# Reading a nanobody interface with a nucleotidyl transferase domain

The surface covered by this nanobody has two parts: a helix carrying both charged and hydrophobic side chains, and a neighbouring strand edge with its nearby loops. It belongs to a polymerase nucleotidyl transferase domain-containing protein from an unclassified Nitrospirota bacterium. All structures and outcomes here are model predictions, unverified by experiment.

Target sequence: MQTILYYKKNSLKYLSKIEKYAIKQFVKLIKTALGENLIDIEIFGSKVRGDFTQESDIDILIIVKDRTLDVMDKVGDIASELIFKYNLPLSPVVFSEYEYKINTDMLSPFTLNVKAEGVKL

Starting nanobody: QVQLVESGGGLVQAGGSLRLSCAVSGRTFSNLAFGWFRQAPGKEREFVAGIGRTGGYTYVADSAKGRFTISRDNAKNSVYLQMDSLKPEDTALYYCAALELYIIGGGTRLRPDLYWGQGTQVTVSS

A model of the two together, with the target as the first chain:
Amino acid sequence: MQTILYYKKNSLKYLSKIEKYAIKQFVKLIKTALGENLIDIEIFGSKVRGDFTQESDIDILIIVKDRTLDVMDKVGDIASELIFKYNLPLSPVVFSEYEYKINTDMLSPFTLNVKAEGVKL
Amino acid sequence: QVQLVESGGGLVQAGGSLRLSCAVSGRTFSNLAFGWFRQAPGKEREFVAGIGRTGGYTYVADSAKGRFTISRDNAKNSVYLQMDSLKPEDTALYYCAALELYIIGGGTRLRPDLYWGQGTQVTVSS
């Protein structure tokens, strides 16, 4: 319990006030748009590790039950709104549960890194 | 690769209307999201209105709400900003911007790539 709360509190320390606000709005819009289809949404990458540069993207993992064209359209539209409004380099990555499981079972470097560093939003 | 050319700017009286156009050339108009931005002298460029890749998703800045409408015409490869009830504080250089979200690799990763036009001047007199 204490470790989980500490991890959550410290996981966003490399994000600016504007970045935190924009990510909160992105998460809110994604949850509303995807509803019960949304399984998980996490931040990962250099903004979590602390090794980011000026050119670093803000990496957001989105896992859904079914990854349809409609899901991709909604995620893209919401991401573009936040990119335009906040000048943030949001880079969402969308998996279905099935796709994520297969990539994890195949030991893909991507999913292994996300499992090591990803922070639930 | 994506080229944006704004037009339709000019001088208009307060309370008047203008329609800005952004002609888009390049190969993937339907894959692009668009935004209008503006920059007044001595100020930072600010967001005005945006439209998603799917044309039904639009959003506007609070300062433009109820007065400005963004739209797109895929057949004409064009984006529009209808500006009504113009105020002197709307005076600025108006830019069209395009955003392409590329699909990359494992999982469906959306990577942003941003393009800018050269701008069209809007001047609103009292």

Numbering runs sequentially along each chain and follows no antibody scheme. At the start, the binder's CDR2 lies along target Asp73, Asp77 and Glu81, while framework and CDR3 side chains surround target Phe84. CDR3 also pairs its backbone with target Pro92 and Val94. Each step applies swaps to the binder and compares the result with the parent, the best design so far.

## 1. Tyr57Trp, Tyr59Arg, Ala98Pro

Placed in the starting design, these swaps shift predicted binding very unfavourably. Both binder tyrosines originally pack against and hydrogen-bond to target Glu81, while binder Ala98 only grazes target Phe84. The variant has no reliable pose, so its contacts cannot be read. Arginine might be repelled by target Lys85, or proline might distort the base of CDR3. The parent stays.

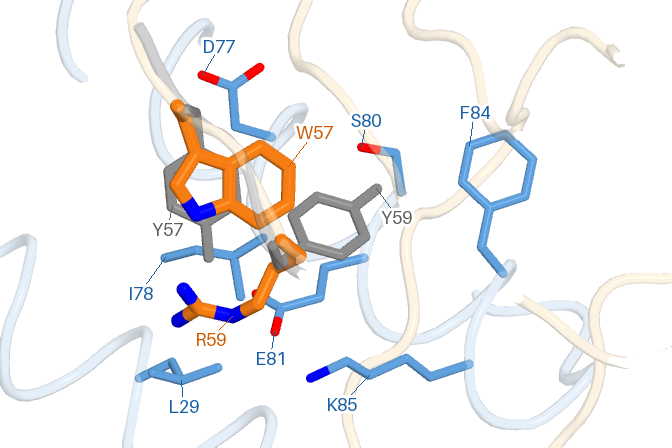
Tyr57Trp and Tyr59Arg, laid onto the earlier pose near target Asp77, Glu81, Phe84 and Lys85, with old side chains gray, new ones orange and target residues blue. In every panel, a dashed line is a polar contact in that particular model; only those that persist from model to model count as bonds in the text.

## 2. Arg53Ala, Tyr102Lys, Thr108Arg

Predicted affinity for this trio is improved, and it becomes the parent. Binder Arg108 keeps the backbone pairing with target Val94 and packs along target Arg67, Val94 and Phe95, despite sharing Arg67's charge. Its long side chain may offer useful packing surface. Binder Gly107 gains a backbone hydrogen bond to target Arg67.

Binder position 102 makes no lasting contact either way. The salt bridges from binder Arg53 to target Asp73 and binder Arg111 to target Asp57 both disappear, so a design can advance while losing ion pairs.

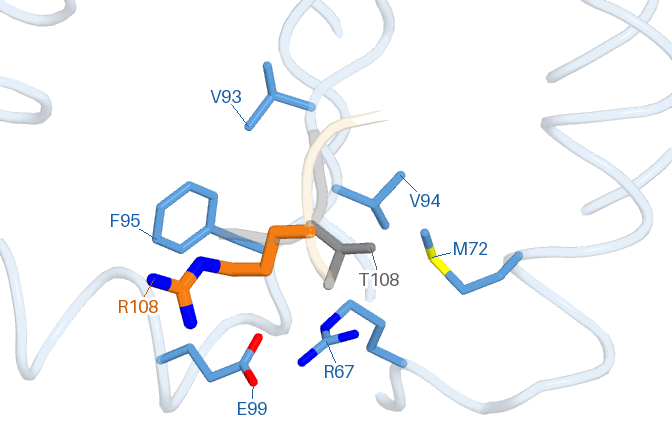
Thr108Arg beside target Arg67, Val94, Phe95 and Glu99.

## 3. Gly35Leu, Gly52Arg, Arg108Trp, Arg109Gly

Under this variant, interaction with the target is expected to be strongly disfavoured, and the parent is kept. No dependable pose emerges. Glycine cannot reproduce binder Arg109's salt bridge to target Asp59 or its hydrogen bond to target Ser91. Large side chains also replace binder glycines close to the target helix and may crowd it, but these effects cannot be separated.

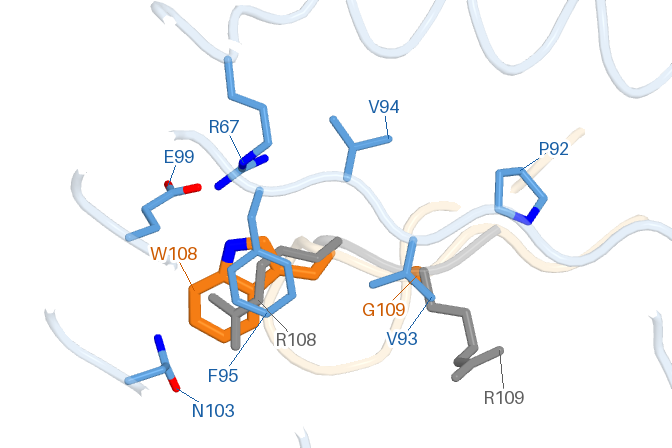
Arg108Trp and Arg109Gly with target Arg67, Pro92, Val93, Val94 and Phe95.

## 4. Phe34Leu, Gly52Ser, Gly107Asp

Against the target, these swaps make for a much worse predicted binder, so they are dropped. Binder position 34 still only brushes target Phe84, and binder Ser52 adds packing on target Asp77. Binder Asp107 loses the backbone hydrogen bond to target Arg67 and forms no salt bridge in return. Binder Tyr57 and Tyr59 also lose some helix contacts. Glycine may permit a turn that aspartate resists, though that swap is not tested alone.

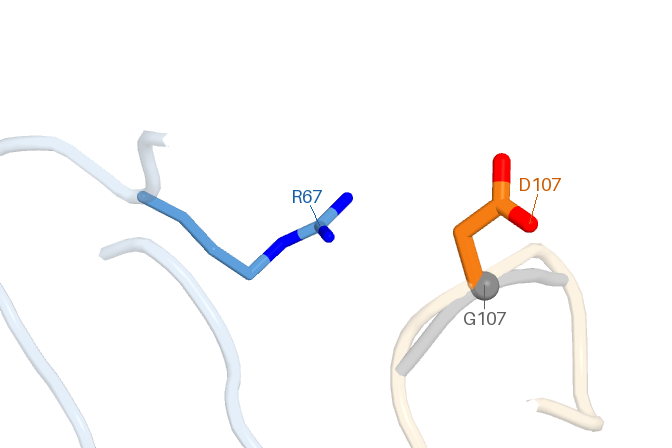
Gly107Asp near target Arg67.

## 5. Gly35Val, Gly52Asn, Gly107Trp, Leu110Trp

Introduced into the parent, this set shifts modelled binding sharply for the worse and is discarded. Binder Leu110 normally rests on target Met72 and Val75 while its backbone bonds to target Ser91 and Pro92. Every swap here adds bulk, making crowding plausible, but the pose is too uncertain to show where.

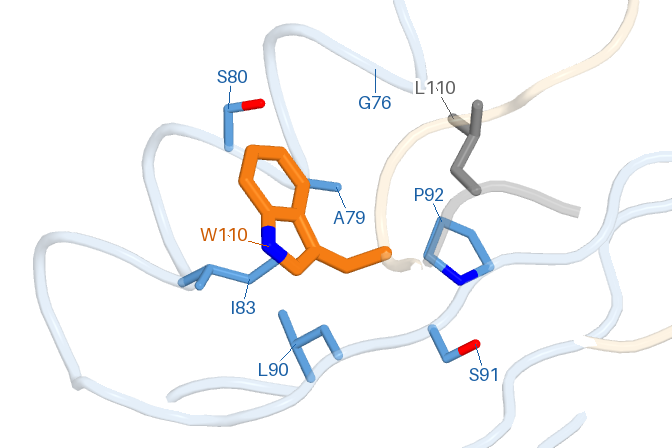
Leu110Trp with target Gly76, Ala79, Ile83, Ser91 and Pro92.

## 6. Arg111Lys

With Arg111Lys, computed affinity is improved, giving a new parent. Binder Arg111 hardly reaches target Asp57, whereas lysine forms a salt bridge with it. Nearby, binder Arg108 pairs with target Glu99, and binder Pro112 trades packing on target Ile83 for Asp57. Since the charge is unchanged, the benefit probably comes from how the shorter side chain fits.

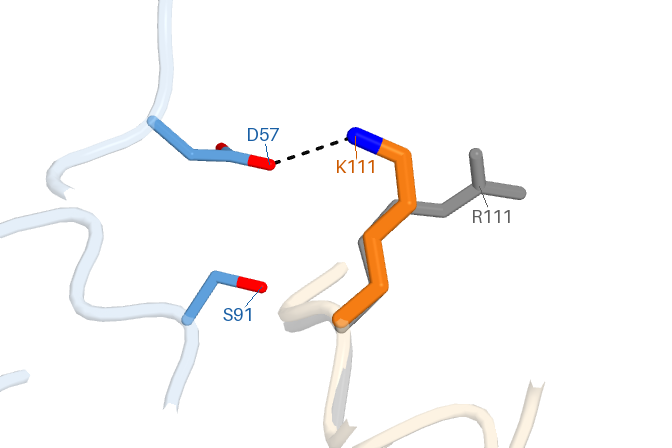
Arg111Lys beside target Asp57 and Ser91.

## 7. Phe34Leu, Gly52Ser, Gly55Leu, Tyr59Trp

Interaction with the target is predicted to be favoured under these swaps, and all are carried forward. Binder Leu55 packs on target Lys74 and Asp77 and bonds to Asp77 through its backbone, where glycine had no steady contact. Binder Trp59 spreads across target Ser80, Glu81, Phe84 and Lys85, hydrogen-bonding to Glu81. Binder Ser52 hydrogen-bonds to target Asp77, while binder Leu34 remains peripheral and Tyr57 loses its bond to target Glu81.

Broader coverage of the helix is a plausible explanation. The first two swaps also appear in step 4, which casts further suspicion on Gly107Asp there.

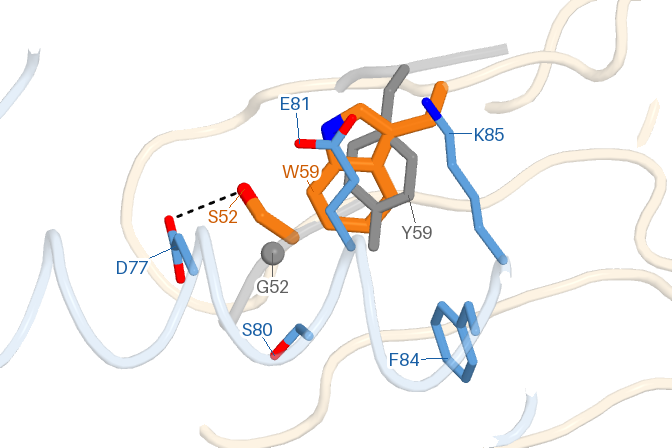
Tyr59Trp and Gly52Ser along target Asp77, Ser80, Glu81, Phe84 and Lys85.

## 8. Ser52Gly, Thr54Ser, Arg108Leu

Together these make for a worse predicted binder, and the parent stands. Binder position 52 gives up its hydrogen bond to target Asp77, while binder Ser54 gains one to target Asp73. Binder Leu108 keeps the backbone pairing with target Val94 but no longer packs on it. Removing the like charge beside target Arg67 does not rescue this combination.

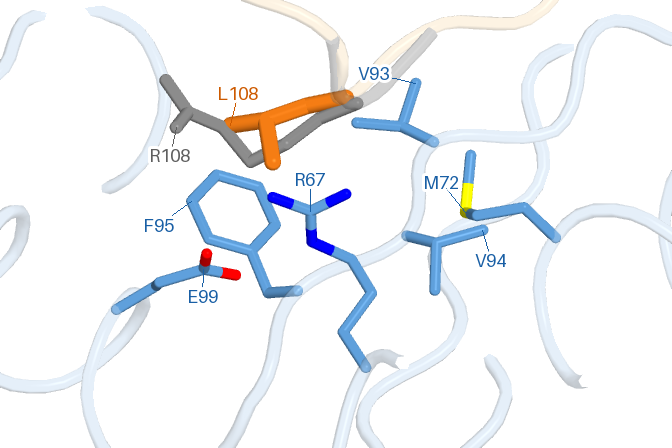
Arg108Leu among target Arg67, Val94, Phe95 and Glu99.

## 9. Ser52Gly, Ala53Lys, Leu55Gln, Pro112Ile

Modelled affinity for this group is compromised, so it is set aside. Binder Lys53 makes a salt bridge to target Asp73, but binder Gly52 and Gln55 largely let go of the helix. Binder Ile112 touches target Ile83 instead of proline's partners, target Asp57, Pro89, Leu90 and Ser91. The lost contacts seem to outweigh the new ion pair.

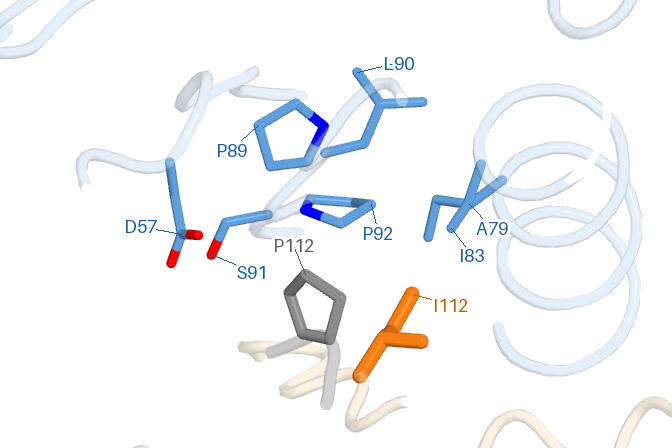
Pro112Ile with target Asp57, Ile83, Pro89, Leu90 and Ser91.

## 10. Leu55Gly, Trp59Tyr, Arg108Thr

With these reversions to the starting residues, interaction is expected to be disfavoured, and the parent remains. Binder Gly55 loses target Lys74 and Asp77, and binder Tyr59 loses target Ser80 and the hydrogen bond to Glu81. Binder Thr108 keeps its backbone pairing but no longer packs on target Arg67 or Val94. The larger side chains appear to help collectively, though their individual shares are unknown.

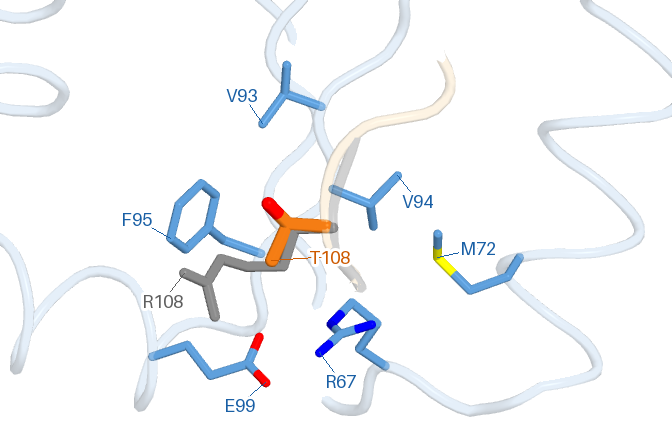
Arg108Thr near target Arg67, Val94 and Phe95.

## 11. Leu34Phe, Leu101Lys, Arg109Lys

Placed in the parent, these swaps shift predicted binding very unfavourably and are not kept. Binder position 34 stays marginal, and binder Lys101 retains contact with target Gly76 while adding a salt bridge to Asp77. Binder Lys109 preserves the salt bridge to target Asp59 but loses the hydrogen bond to target Ser91. These modest changes do not explain so large a drop, although the cost of shielding a new charge from water could contribute.

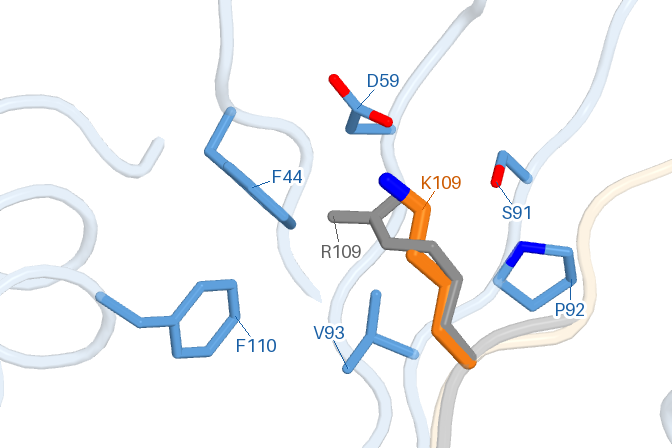
Arg109Lys with target Asp59, Ser91, Pro92 and Val93.

## 12. Gly35Ala

Predicted affinity for Gly35Ala is essentially unaltered, so the parent keeps glycine. The added methyl group turns a glancing contact with target Phe84 into packing. Several binder side chains already surround that ring, which may leave little to gain.

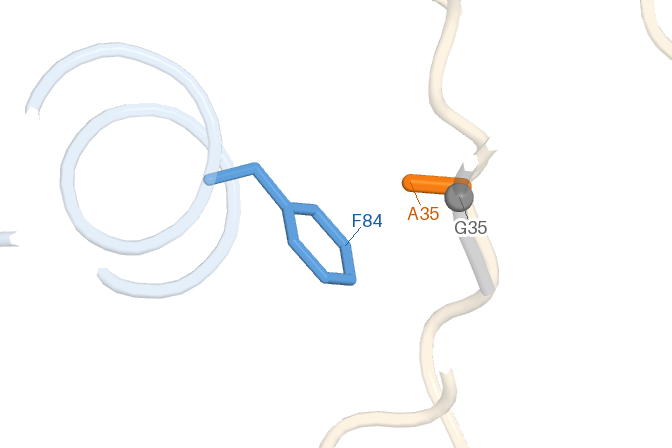
Gly35Ala next to target Phe84.

## 13. Leu99His, Gly107Lys, Arg108Pro, Leu110Phe

Under this variant, the computed interaction is heavily disfavoured, and the parent is retained. The model cannot place the binder with confidence. Histidine brings polarity where binder Leu99 packs on target Ser80, Ile83 and Phe84. Proline at binder position 108 lacks an amide hydrogen and could disrupt pairing with target Val94. Either might matter, as might the added bulk at binder positions 107 and 110.

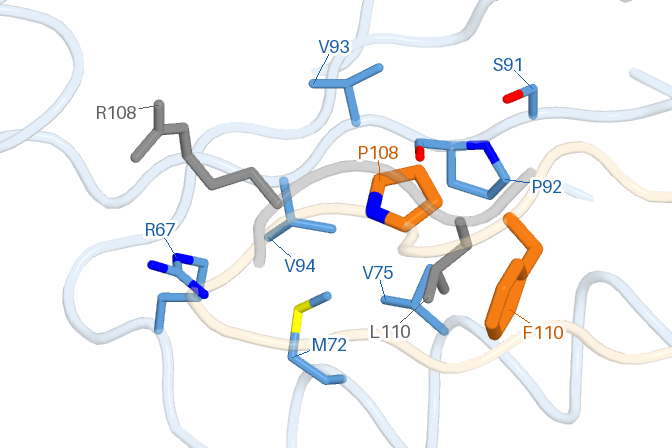
Arg108Pro and Leu110Phe, laid onto the earlier pose near target Arg67, Met72, Val75, Pro92 and Val94.

## 14. Leu110Asp

Against the target, Leu110Asp makes for a far worse predicted binder and is rejected. Binder Asp110 keeps neither leucine's packing on target Met72 and Val75 nor its backbone bonds to the strand. Binder Ile103 moves onto that patch instead, and binder Gly107 and Arg108 lose target Arg67. The loop apparently rearranges to avoid burying a carboxylate against hydrophobic side chains.

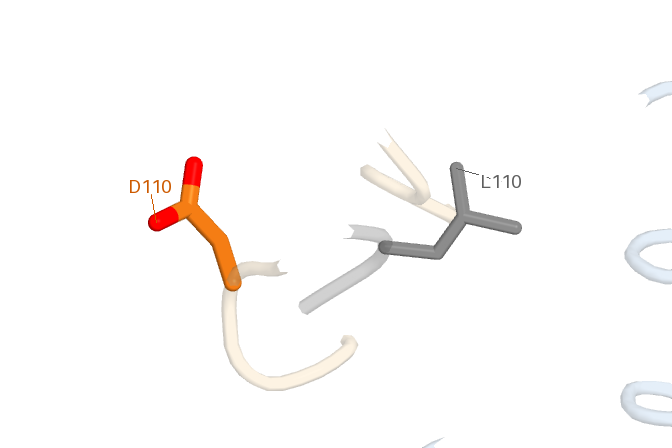
Leu110Asp, with the old binder laid onto the new pose and no target residue close enough to draw.

## 15. Pro112Met

Pro112Met shifts modelled binding unfavourably, so proline stays. Binder Met112 reaches target Gly76, Ala79 and Ile83 on the helix, abandoning target Asp57, Pro89, Leu90 and Ser91. Isoleucine leaves the same partners in step 9. Proline's compact, rigid ring probably helps seat CDR3 against the start of the strand.

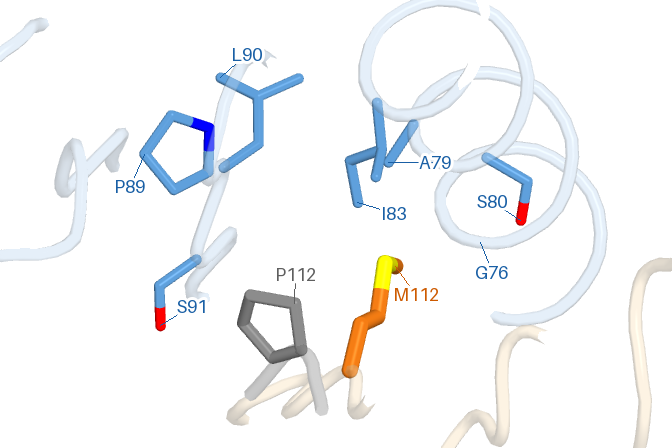
Pro112Met among target Gly76, Ala79, Ile83, Pro89 and Ser91.

## 16. Ser52Gly

Expected affinity for Ser52Gly is about the same, and the parent keeps serine. Binder position 52 loses its hydrogen bond and packing with target Asp77, and binder Trp59 loses target Lys85. That hydrogen bond therefore looks dispensable, suggesting that the declines in steps 8 and 9 come mainly from the accompanying swaps.

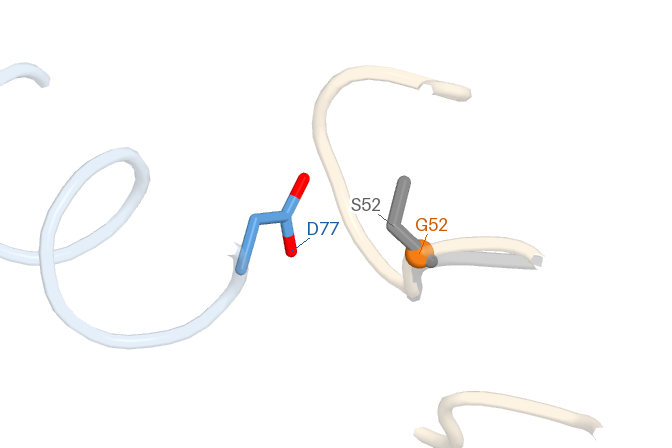
Ser52Gly beside target Asp77.

## What the predictions favour

The best design comes from step 7. It carries Phe34Leu, Gly52Ser, Arg53Ala, Gly55Leu, Tyr59Trp, Tyr102Lys, Thr108Arg and Arg111Lys, and is predicted to bind far better than the start, with a confidently modelled interface.

Final nanobody: QVQLVESGGGLVQAGGSLRLSCAVSGRTFSNLALGWFRQAPGKEREFVAGISATLGYTWVADSAKGRFTISRDNAKNSVYLQMDSLKPEDTALYYCAALELKIIGGGRRLKPDLYWGQGTQVTVSS

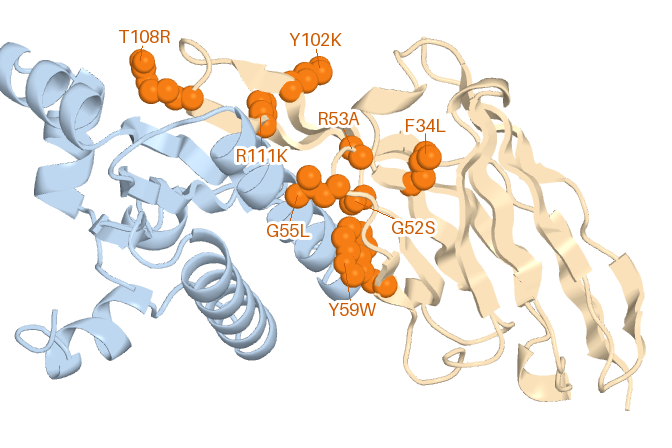
The final complex, with the target pale blue, the binder pale orange and side chains that differ from the start as orange spheres.

Along the strand, the predictions favour preserving binder residues 107 to 112 and their backbone bonds. Single swaps support leucine at 110 against target Met72 and Val75, lysine at 111 for target Asp57, and proline at 112 against target Pro89 to Ser91. Grouped swaps point less firmly to glycine at 107, arginine at 108 over target Val94 and Phe95, and arginine at 109 for target Asp59 and Ser91.

Along the helix, the predictions favour broad packing, with binder Leu55 over target Lys74 and Asp77, and binder Trp59 across target Ser80 to Lys85. Binder Phe37, Phe47, Leu99 and Leu114 supply a hydrophobic setting for target Phe84. Binder position 35 tolerates glycine or alanine, and position 52 glycine or serine.

The predictions argue against an acidic side chain at binder position 110 and against replacing Pro112 with a longer hydrophobic residue. Bulk at binder positions 35, 52, 107 and 110 is also suspect, though tested only in combination. An extra salt bridge to the target helix is not enough by itself to guarantee a better predicted binder.